Interviewer: The target is a VapC family toxin from a type II toxin-antitoxin system of Betaproteobacteria.

Target sequence: MPLLDASAILAYLHGEPGWQAVEPAILDGSAYASPVNVAEVLGKLIDRGVPPDDAQASLAILDLKPLPFAAQEATETARLRAQTRSRGLSLGDRACLATARLHGMAVVTADRVWLDLADSLRLDIQCIRPDASASH

Starting antibody Fv, each chain numbered sequentially: VH: QVQLVQSGAEVKKPGASVKVSCKASGYTFLVHAINWVRQAPGQGLEWMGNIINYLGDTNYNEKFKNRVTMTRDTSTSTVYMELSSLRSEDTAVYYCARGPPSQWKYWGQGTLVTVSS VL: DIVMTQSPDSLAVSLGERATINCKSSQSLFNSQVNKNVLTWYQQKPGQPPKLLIYWASTRASGVPDRFSGSGSGTDFTLTISSLQAEDVAVYYCQNFDEYPPTFGGGTKVEIK

Co-folded model of the target and the binder:
């Protein structure tokens, strides 16, 4: 059951490279997202001039399963700040990782920097972008 | 519910331009890319490019990038494909199509463009 | 660009018999992150736009009869019509979208023998 971050959702919406790694979970109804990352996606669409009601409608067609973002997710997000400070992760990025850790979920992202965190956070992290230099 | 309705057939001379419209209805359509595919008589399908309706961002097939322009008018839920410097080999049916990237479920009825002297 | 090659160019099959259409890609369409192949099949009848049949190599689209099936992996793919019906007379296209640009095979015309 993959938890999608904002970058993965946007890659699918726009048909960007890596959309192939996102689409099956959306089509079979197994994709999840935090409300924090949904807000981030809506904000990026609005910043590009999409009317808010239309941005909301575009997200609605994906039928992403929500996960709560309550006190325990907020606390876990804060705990990750120290572990991720040197990596430049946003609040939304940390919210996604924290939610995934609390719910035991795999994370799907377009940000390769997150792969370096998989072992330390004990998370299954998939990056949808191929690493042209990685052949290990 | 989701429909793509294209403009009517056109006859053009070599060197002219043609602009084909594709009007979408349905809220779910407005958030997905519109793909343009052409089919010369008796020939297969050829992807020309797409436009992301609300963003206006385009991806063009390299074969057409210097002759094709795709635009949108969000107020009328319409996208346009303009092909310039027409040649006889541009005679084709031009389709607009929409859906998830792996599956273009919705197609316009097609617009025949005939290029002849 | 990924080149998609279909064979045969045309095929005549008796009603109720099996029709088999092959599609070969110039590079693998297998995506290891989802363990699926990025290949789509379309049906096109005369005077009509293409109609979606199969996506992700083997998943039938909604409303597509069970006699249509897709198989294959990597570079070699097959569309099978297990018992040809009169309404299946059409041209069939495979499509890749593993990368930009999406590309189509040349088509296979299926006729009744």
């Amino acid at each position: 059951m993959p938890l999608l971050d904002a970058s993965a959702i946007l890659a699918y919406l726009h048909g960007e490279p890596g959309w192939q790694a996102v689409e099956p979970a959306i089509l079979d109804g197994s994709a999840y997202a935090s409300p924090v990352n949904v807000a981030e996606v809506l904000g990026k669409l609005i910043d590009r001039g999409v009317p808010p009601d239309d941005a909301q409608a575009s997200l609605a067609i994906l039928d992403l399963k929500p996960l709560p973002f309550a006190a325990q997710e907020a606390t876990e997000t804060a705990r990750l700040r120290a572990q991720t400070r040197s990596r430049g992760l946003s609040l939304g990025d940390r919210a996604c990782l924290a939610t995934a850790r609390l719910h035991g979920m795999a994370v799907v992202t377009a940000d390769r920097v997150w792969l370096d965190l998989a072992d330390s956070l004990r998370l299954d992290i998939q990056c949808i972008r191929p690493d042209a230099s990685a052949s290990h | 519910q989701v429909q793509l309705v294209q403009s009517g057939a056109e006859v053009k001379k070599p060197g002219a331009s043609v602009k084909v419209s594709c009007k979408a209805s349905g809220y779910t359509f407005l958030v997905h890319a519109i793909n343009w595919v052409r089919q010369a008589p008796g020939q297969g399908l050829e992807w020309m490019g797409n436009i992301i309706n609300y963003l206006g961002d385009t991806n063009y097939n390299e074969k057409f990038k210097n002759r094709v322009t795709m635009t949108r008018d969000t107020s009328t839920s319409t996208v346009y494909m303009e092909l310039s410097s027409l040649r006889s080999e541009d005679t084709a049916v031009y389709y607009c199509a929409r859906g998830p990237p792996s599956q273009w479920k919705y197609w316009g009825q097609g617009t025949l463009v005939t290029v002849s002297s | 660009d990924i080149v998609m090659t279909q064979s045969p160019d045309s095929l005549a099959v008796s009603l109720g018999e099996r029709a088999t259409i092959n599609c070969k890609s110039s590079q693998s369409l297998f995506n290891s992150q989802v363990n699926k192949n990025v290949l789509t099949w379309y049906q096109q009848k005369p005077g009509q736009p293409p109609k979606l049949l199969i996506y992700w190599a083997s998943t039938r689209a909604s409303g597509v009869p069970d006699r249509f099936s897709g198989s294959g992996s990597g570079t070699d793919f097959t569309l099978t019509i297990s018992s040809l019906q009169a309404e299946d007379v059409a041209v069939y296209y495979c499509q890749n979208f593993d990368e930009y640009p999406p590309t189509f095979g040349g088509g296979t015309k299926v006729e009744i023998k």

Designer: Every structure and binding outcome here comes from computation, not measurement.

Interviewer: What happens with heavy p.Leu55Val/p.Pro101Lys and light p.Tyr55Leu?

Designer: Heavy Leu55 rests on target His14 and Arg48, heavy Pro101 on target Tyr12 and Trp19, and light Tyr55 on target Leu27. Predicted binding is sharply reduced, with no reliable pose. Flexible, charged lysine may suit that aromatic patch poorly.

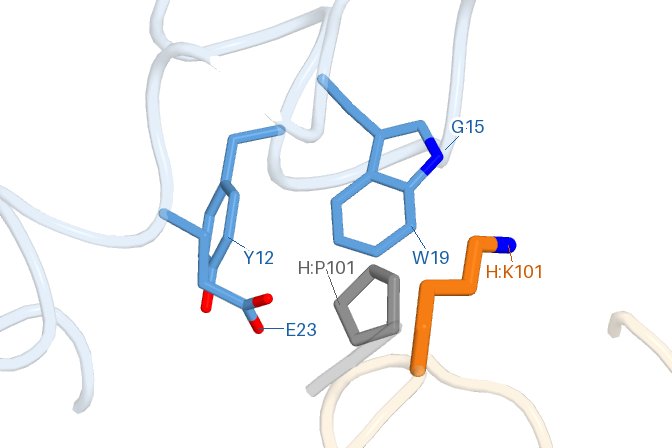
Heavy p.Pro101Lys near target Tyr12 and Trp19, with the old side chain gray, the new orange and the target blue. Each close-up shows one of several predicted models, with close polar atoms joined by dashes; some don't hold up in repeat predictions, and the text doesn't count them.

Interviewer: And heavy p.Pro101Thr with light p.Lys36Phe/p.Trp56Met?

Designer: Besides changing that proline, this alters light Lys36, on target Pro24, and light Trp56, which lies against target Gln20, Glu23 and Pro24 and hydrogen-bonds to Glu23. It underperforms badly in silico, without a credible pose. Losing either ring could be responsible.

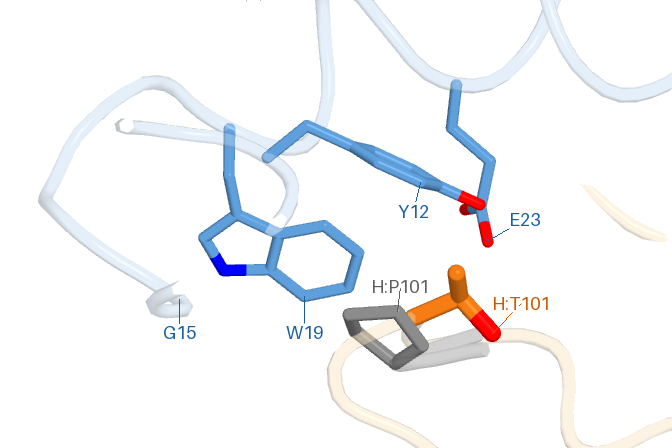
Heavy p.Pro101Thr beside target Tyr12 and Trp19.

Interviewer: What about heavy p.Leu55Pro with light p.Gln33Phe/p.Tyr100Arg?

Designer: Heavy Leu55 touches target His14 and Arg48. Light Gln33 touches target Ala21 and hydrogen-bonds with Gln126 and Cys127, while light Tyr100 bonds to target Gly15's backbone. Predicted binding is essentially unchanged, so the parent stays. The proline keeps only the Arg48 contact, and the arginine preserves the backbone bond. Phenylalanine meets target Ala21, Val108, Gln126 and Ile128, perhaps offsetting lost hydrogen bonds.

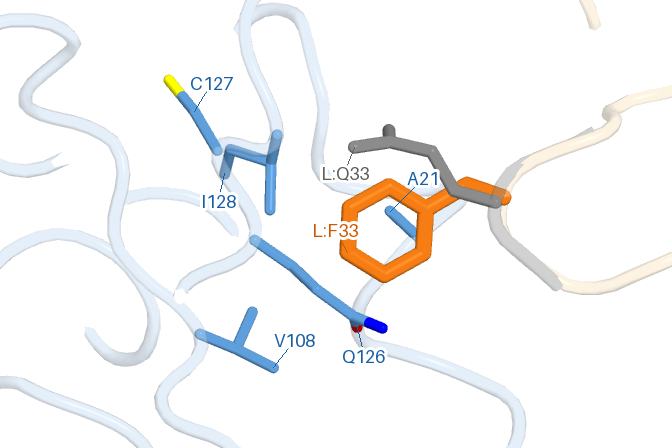
Light p.Gln33Phe among target Ala21, Val108, Gln126 and Ile128.

Interviewer: How do heavy p.Val31Leu/p.Leu55Arg and light p.Tyr100Phe fare?

Designer: Heavy Val31 sits against target Ser58; the others contact target His14, Arg48 and Gly15 as before. Predicted binding falls steeply, and placement is uncertain. The new arginine might repel target Arg48, and phenylalanine lacks tyrosine's hydrogen-bonding hydroxyl.

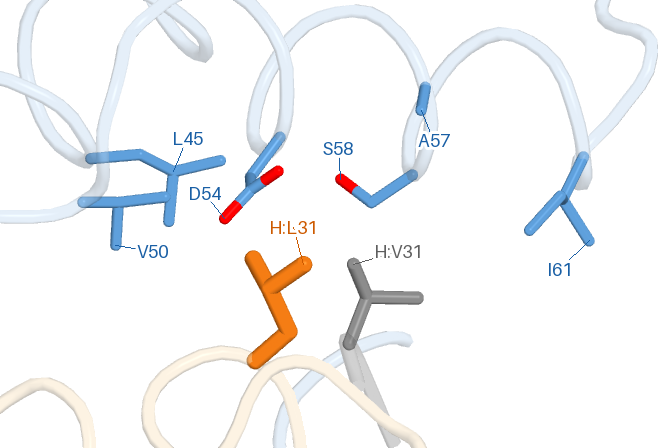
Heavy p.Val31Leu near target Ser58 and Ile61.

Interviewer: And heavy p.Asn53Phe with light p.Val34Gly?

Designer: Heavy Asn53 has no lasting target contact, while light Val34 covers target Ala21 and Pro24. This outperforms the parent in silico and replaces it. Phenylalanine makes no steady contact either, and glycine only grazes the target. However, heavy Leu30 gains target Asp54, heavy Val31 gains target Leu13, and light Asn31 gains target Gln20, suggesting the loops settle differently.

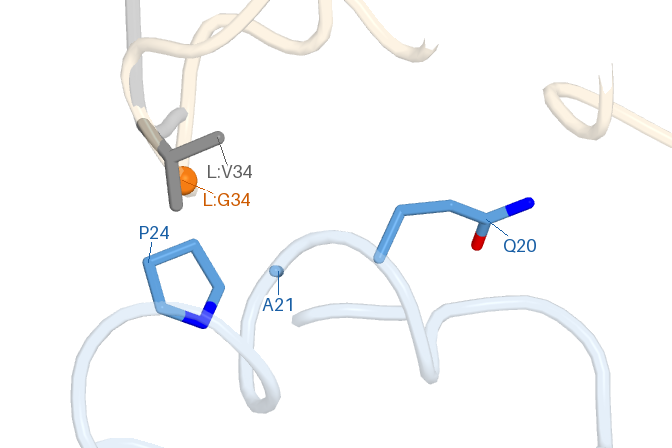
Light p.Val34Gly beside target Gln20, Ala21 and Pro24.

Interviewer: What comes of heavy p.Ser102Arg/p.Gln103Phe with light p.Lys36Val?

Designer: Heavy Ser102, in CDR-H3, touches target Trp19 and hydrogen-bonds to Glu23 through both backbone and side chain. Heavy Gln103 brushes target Leu27, and light Lys36 meets target Pro24. Predicted binding is greatly reduced, with no dependable pose. Despite its complementary charge, arginine may not reproduce serine's short-range bonding.

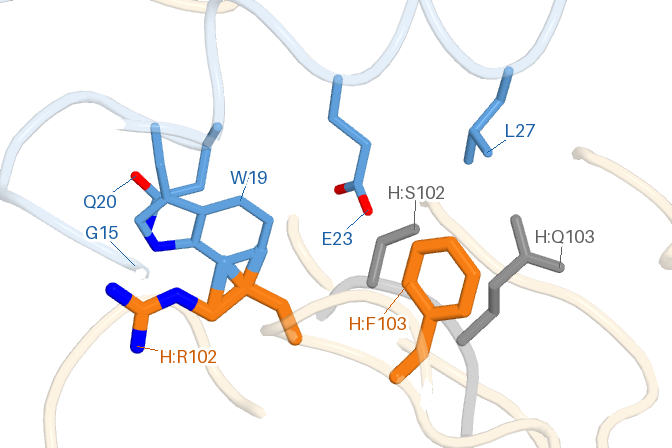
Heavy p.Ser102Arg/p.Gln103Phe near target Trp19, Glu23 and Leu27.

Interviewer: And heavy p.Ser102Asp with light p.Trp56Tyr?

Designer: Both original residues contact target Glu23, and the tryptophan also covers target Pro24. The variant heavily underperforms in silico and finds no convincing placement. Aspartate could repel the glutamate, while tyrosine offers less packing surface.

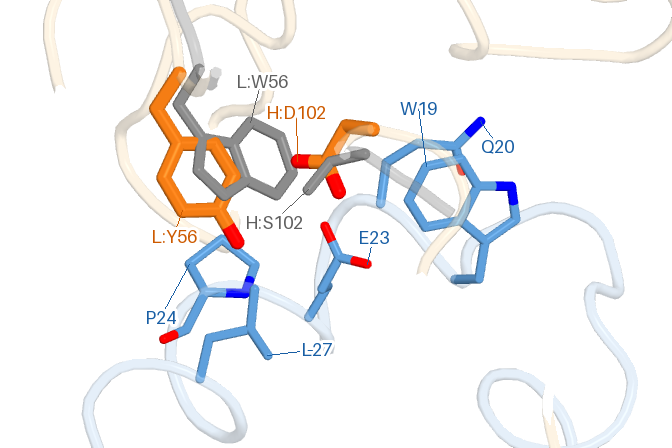
Light p.Trp56Tyr and heavy p.Ser102Asp, overlaid on the parent's pose near target Glu23 and Pro24.

Interviewer: What of heavy p.Tyr54Met with light p.Gln33Phe?

Designer: Heavy Tyr54 leans on target Val50; light Gln33 touches target Ala21 and bonds to Cys127's backbone. Predicted binding holds about level, and the parent remains. Methionine reaches target Val50 and Ser58, and phenylalanine again finds target Val108 and Ile128. Gains elsewhere may cancel losses at target Trp19 and Gln20.

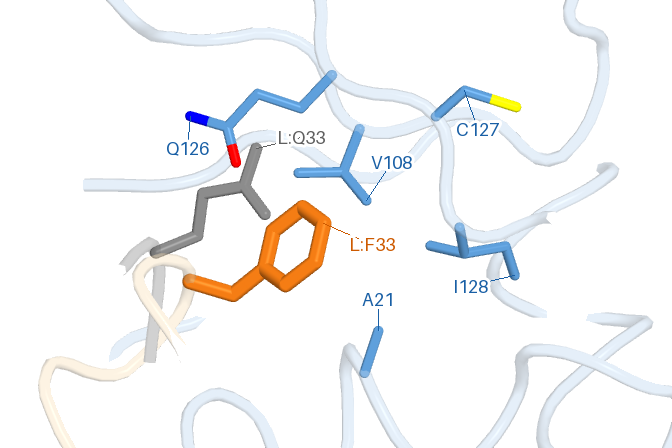
Light p.Gln33Phe near target Val108 and Ile128, with the parent overlaid on the new pose.

Interviewer: How about heavy p.Pro101Ala with light p.Gly34Val/p.Asp98Leu?

Designer: Heavy Pro101 contacts target Tyr12 and Trp19, light Gly34 skims target Gln20, Ala21 and Pro24, and light Asp98's backbone bonds to target Gln20. Predicted binding drops severely, leaving no trustworthy pose. Proline's loop-stiffening ring is again missing, a plausible but unisolated cause.

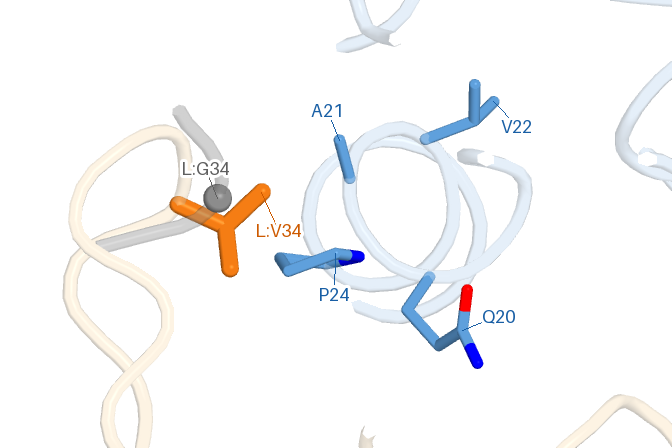
Light p.Gly34Val beside target Ala21 and Pro24.

Interviewer: And heavy p.Val31Ile/p.Tyr54Asp with light p.Gln33Asn?

Designer: The originals touch target Leu13, Val50, and Ala21 and Cys127, respectively. Predicted binding is reduced. Isoleucine adds target Leu45 and Ser58, and asparagine bonds to target Gln126 instead of Cys127. Aspartate leaves target Val50 to hydrogen-bond with His14, and heavy Asp57 loses its salt bridge to target Arg48. Those losses probably outweigh the additions.

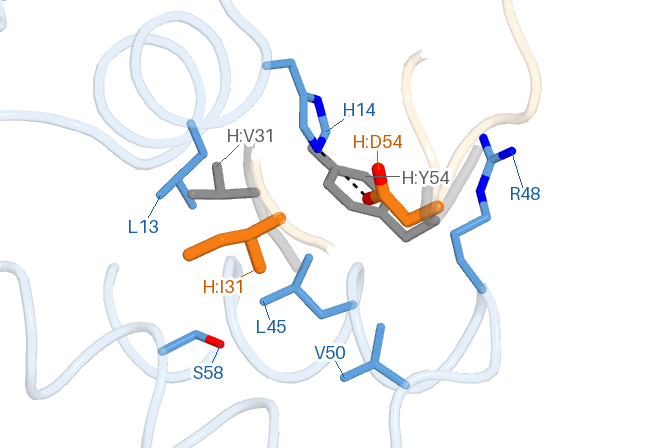
Heavy p.Val31Ile/p.Tyr54Asp near target Leu13, His14 and Val50, with the parent overlaid on the new pose.

Interviewer: What follows from heavy p.Val31Lys/p.His32Glu with light p.Tyr100Trp?

Designer: Heavy Val31 rests on target Leu13, while heavy His32 and light Tyr100 just brush target Tyr12 and Gly15, respectively. This underperforms in silico. Lysine shifts to target Ser58 and Ile61, glutamate holds no steady contact, and tryptophan remains marginal. Charges may be unwelcome on this largely nonpolar surface.

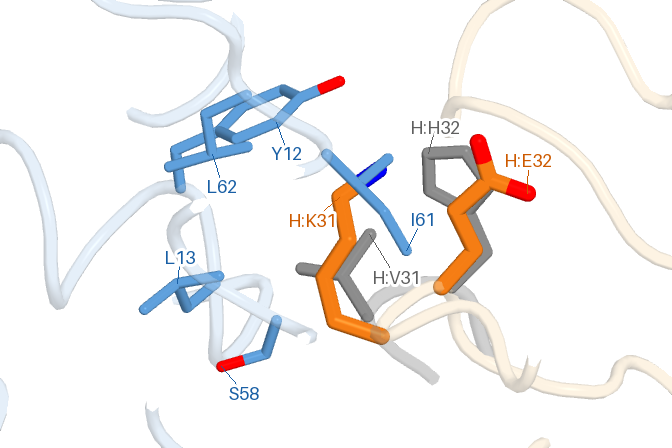
Heavy p.Val31Lys/p.His32Glu near target Tyr12, Leu13, Ser58 and Ile61.

Interviewer: And light p.Asn31Ile/p.Gly34Val/p.Pro102Val?

Designer: Light Asn31 lies against target Gln20, light Gly34 hardly reaches the same helix, and light Pro102 makes no steady contact. Predicted binding is improved, making this the parent. Isoleucine keeps target Gln20, the restored valine covers target Ala21 and Pro24, and light Val102 stays off the target. Heavy His32 now packs against target Tyr12, heavy Tyr54 bonds to target Leu13's backbone, and light Asp98 adds a bond to target Gln20. Though some contacts disappear, the fit may be snugger, with no single substitution earning the credit.

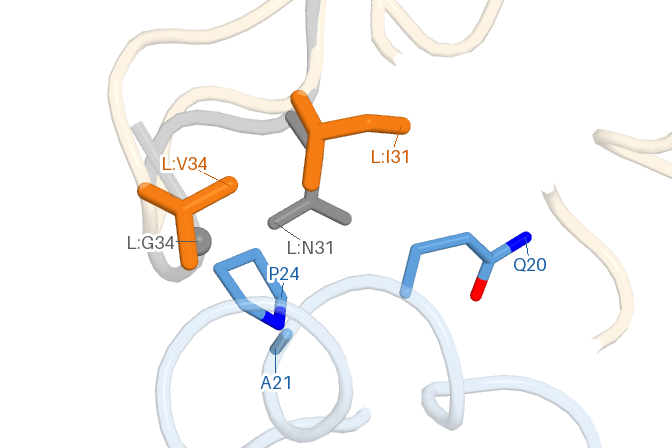
Light p.Asn31Ile/p.Gly34Val beside target Gln20, Ala21 and Pro24.

Interviewer: What does heavy p.Phe29Tyr/p.Ser102Tyr do?

Designer: Heavy Phe29 grazes target Ile61, and heavy Ser102 bonds to target Glu23. It underperforms by a wide margin in silico, with the pose unresolved. Tyrosine's hydroxyl probably sits too far out to replace serine's.

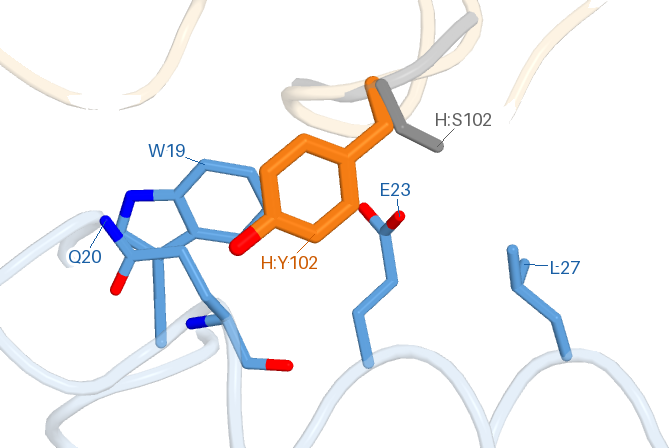
Heavy p.Ser102Tyr, overlaid on the parent's pose near target Trp19 and Glu23.

Interviewer: And heavy p.Tyr54Phe/p.Ser102Arg with light p.Ile31Leu?

Designer: Heavy Tyr54 bonds to target Leu13 and touches Leu45 and Val50; heavy Ser102 holds target Glu23, and light Ile31 meets target Gln20. Predicted binding is much reduced, and no firm pose emerges. Serine's loss is the likelier cause, since methionine was tolerated at heavy 54, albeit in an earlier parent.

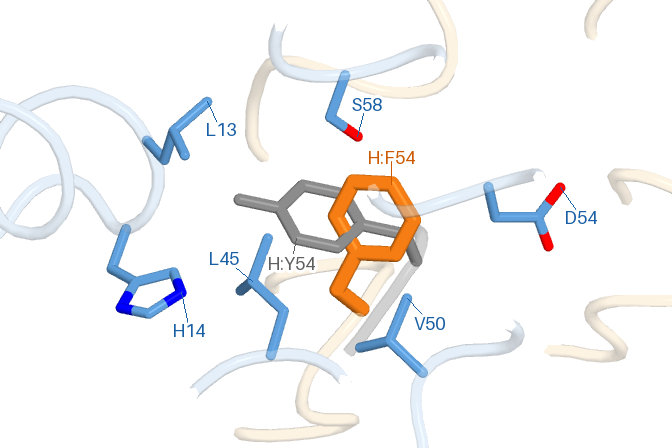
Heavy p.Tyr54Phe near target Leu13, Leu45 and Val50.

Interviewer: What about heavy p.His32Asn/p.Ser102Ala with light p.Val34Tyr?

Designer: The originals engage target Tyr12, Glu23, and Ala21 and Pro24, respectively. A large drop in predicted binding follows, with no assured placement. Alanine is small but lacks serine's hydroxyl, so size alone may not suffice; tyrosine could also crowd the target helix.

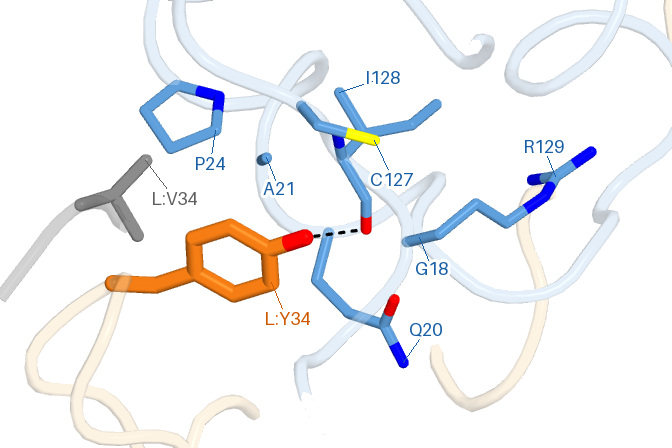
Light p.Val34Tyr near target Ala21 and Pro24.

Interviewer: And heavy p.Asp57Ser with light p.Tyr55Met?

Designer: Heavy Asp57 forms the salt bridge with target Arg48, and light Tyr55, in the framework, touches target Leu27. Predicted binding is reduced. Neither replacement keeps a steady contact, suggesting that the charge, the ring or both contribute.

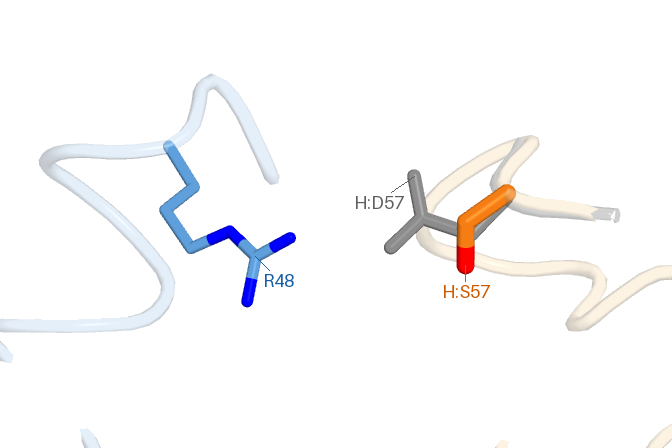
Heavy p.Asp57Ser beside target Arg48.

Interviewer: How does heavy p.His32Lys with light p.Phe97Trp turn out?

Designer: Heavy His32 packs against target Tyr12, and light Phe97 skims target Trp19. The pair falls far short of the parent in silico. Both replacements contact those same partners, but heavy Tyr54 loses target Leu13 and Val50, and heavy Leu55 loses target Arg48. The larger side chains may displace CDR-H2.

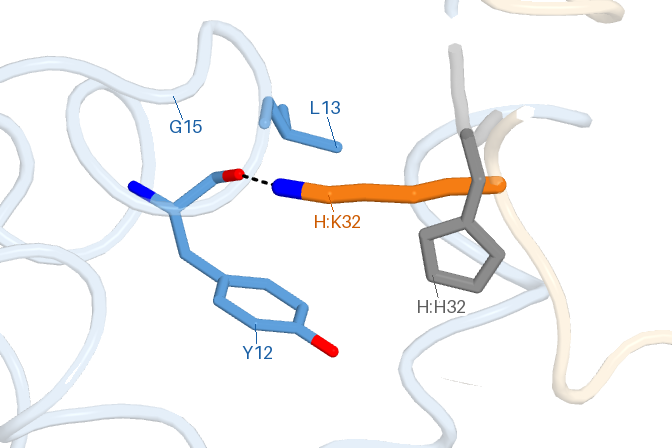
Heavy p.His32Lys near target Tyr12 and Leu13.

Interviewer: Which design leads overall?

Designer: The one carrying heavy p.Asn53Phe and light p.Asn31Ile/p.Pro102Val, with light Val34 restored. It far outperforms the start in silico, with a moderately confident interface.

Its sequence: VH: QVQLVQSGAEVKKPGASVKVSCKASGYTFLVHAINWVRQAPGQGLEWMGNIIFYLGDTNYNEKFKNRVTMTRDTSTSTVYMELSSLRSEDTAVYYCARGPPSQWKYWGQGTLVTVSS VL: DIVMTQSPDSLAVSLGERATINCKSSQSLFISQVNKNVLTWYQQKPGQPPKLLIYWASTRASGVPDRFSGSGSGTDFTLTISSLQAEDVAVYYCQNFDEYPVTFGGGTKVEIK

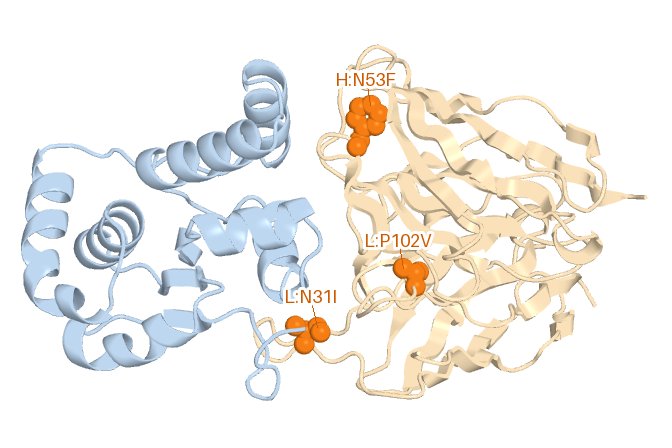
The final complex, with the target pale blue, the binder pale orange and side chains differing from the start as orange spheres.

Interviewer: What does this target want from a binder?

Designer: The predictions favor rigid heavy Pro101 against target Trp19, and small, polar heavy Ser102 with aromatic light Trp56 bonding to target Glu23. Every variant replacing any of these fares far worse, though always alongside other substitutions.

Around that center, they favor compact hydrophobic light Ile31 and Val34 along target Gln20 to Pro24, light Asp98 bonding to target Gln20, and aromatic light Tyr55 on target Leu27. On the heavy side, they favor Val31 near target Leu13, His32 against target Tyr12, an uncharged residue such as Tyr54 on target Val50, and acidic Asp57 opposite target Arg48. Heavy Phe53 and light Val102 are retained without steady contact, so any benefit is presumably indirect.

Light 33 appears to tolerate phenylalanine. The predictions argue against charges at heavy 31 and 32, and against gaining a local contact at the expense of neighboring loops.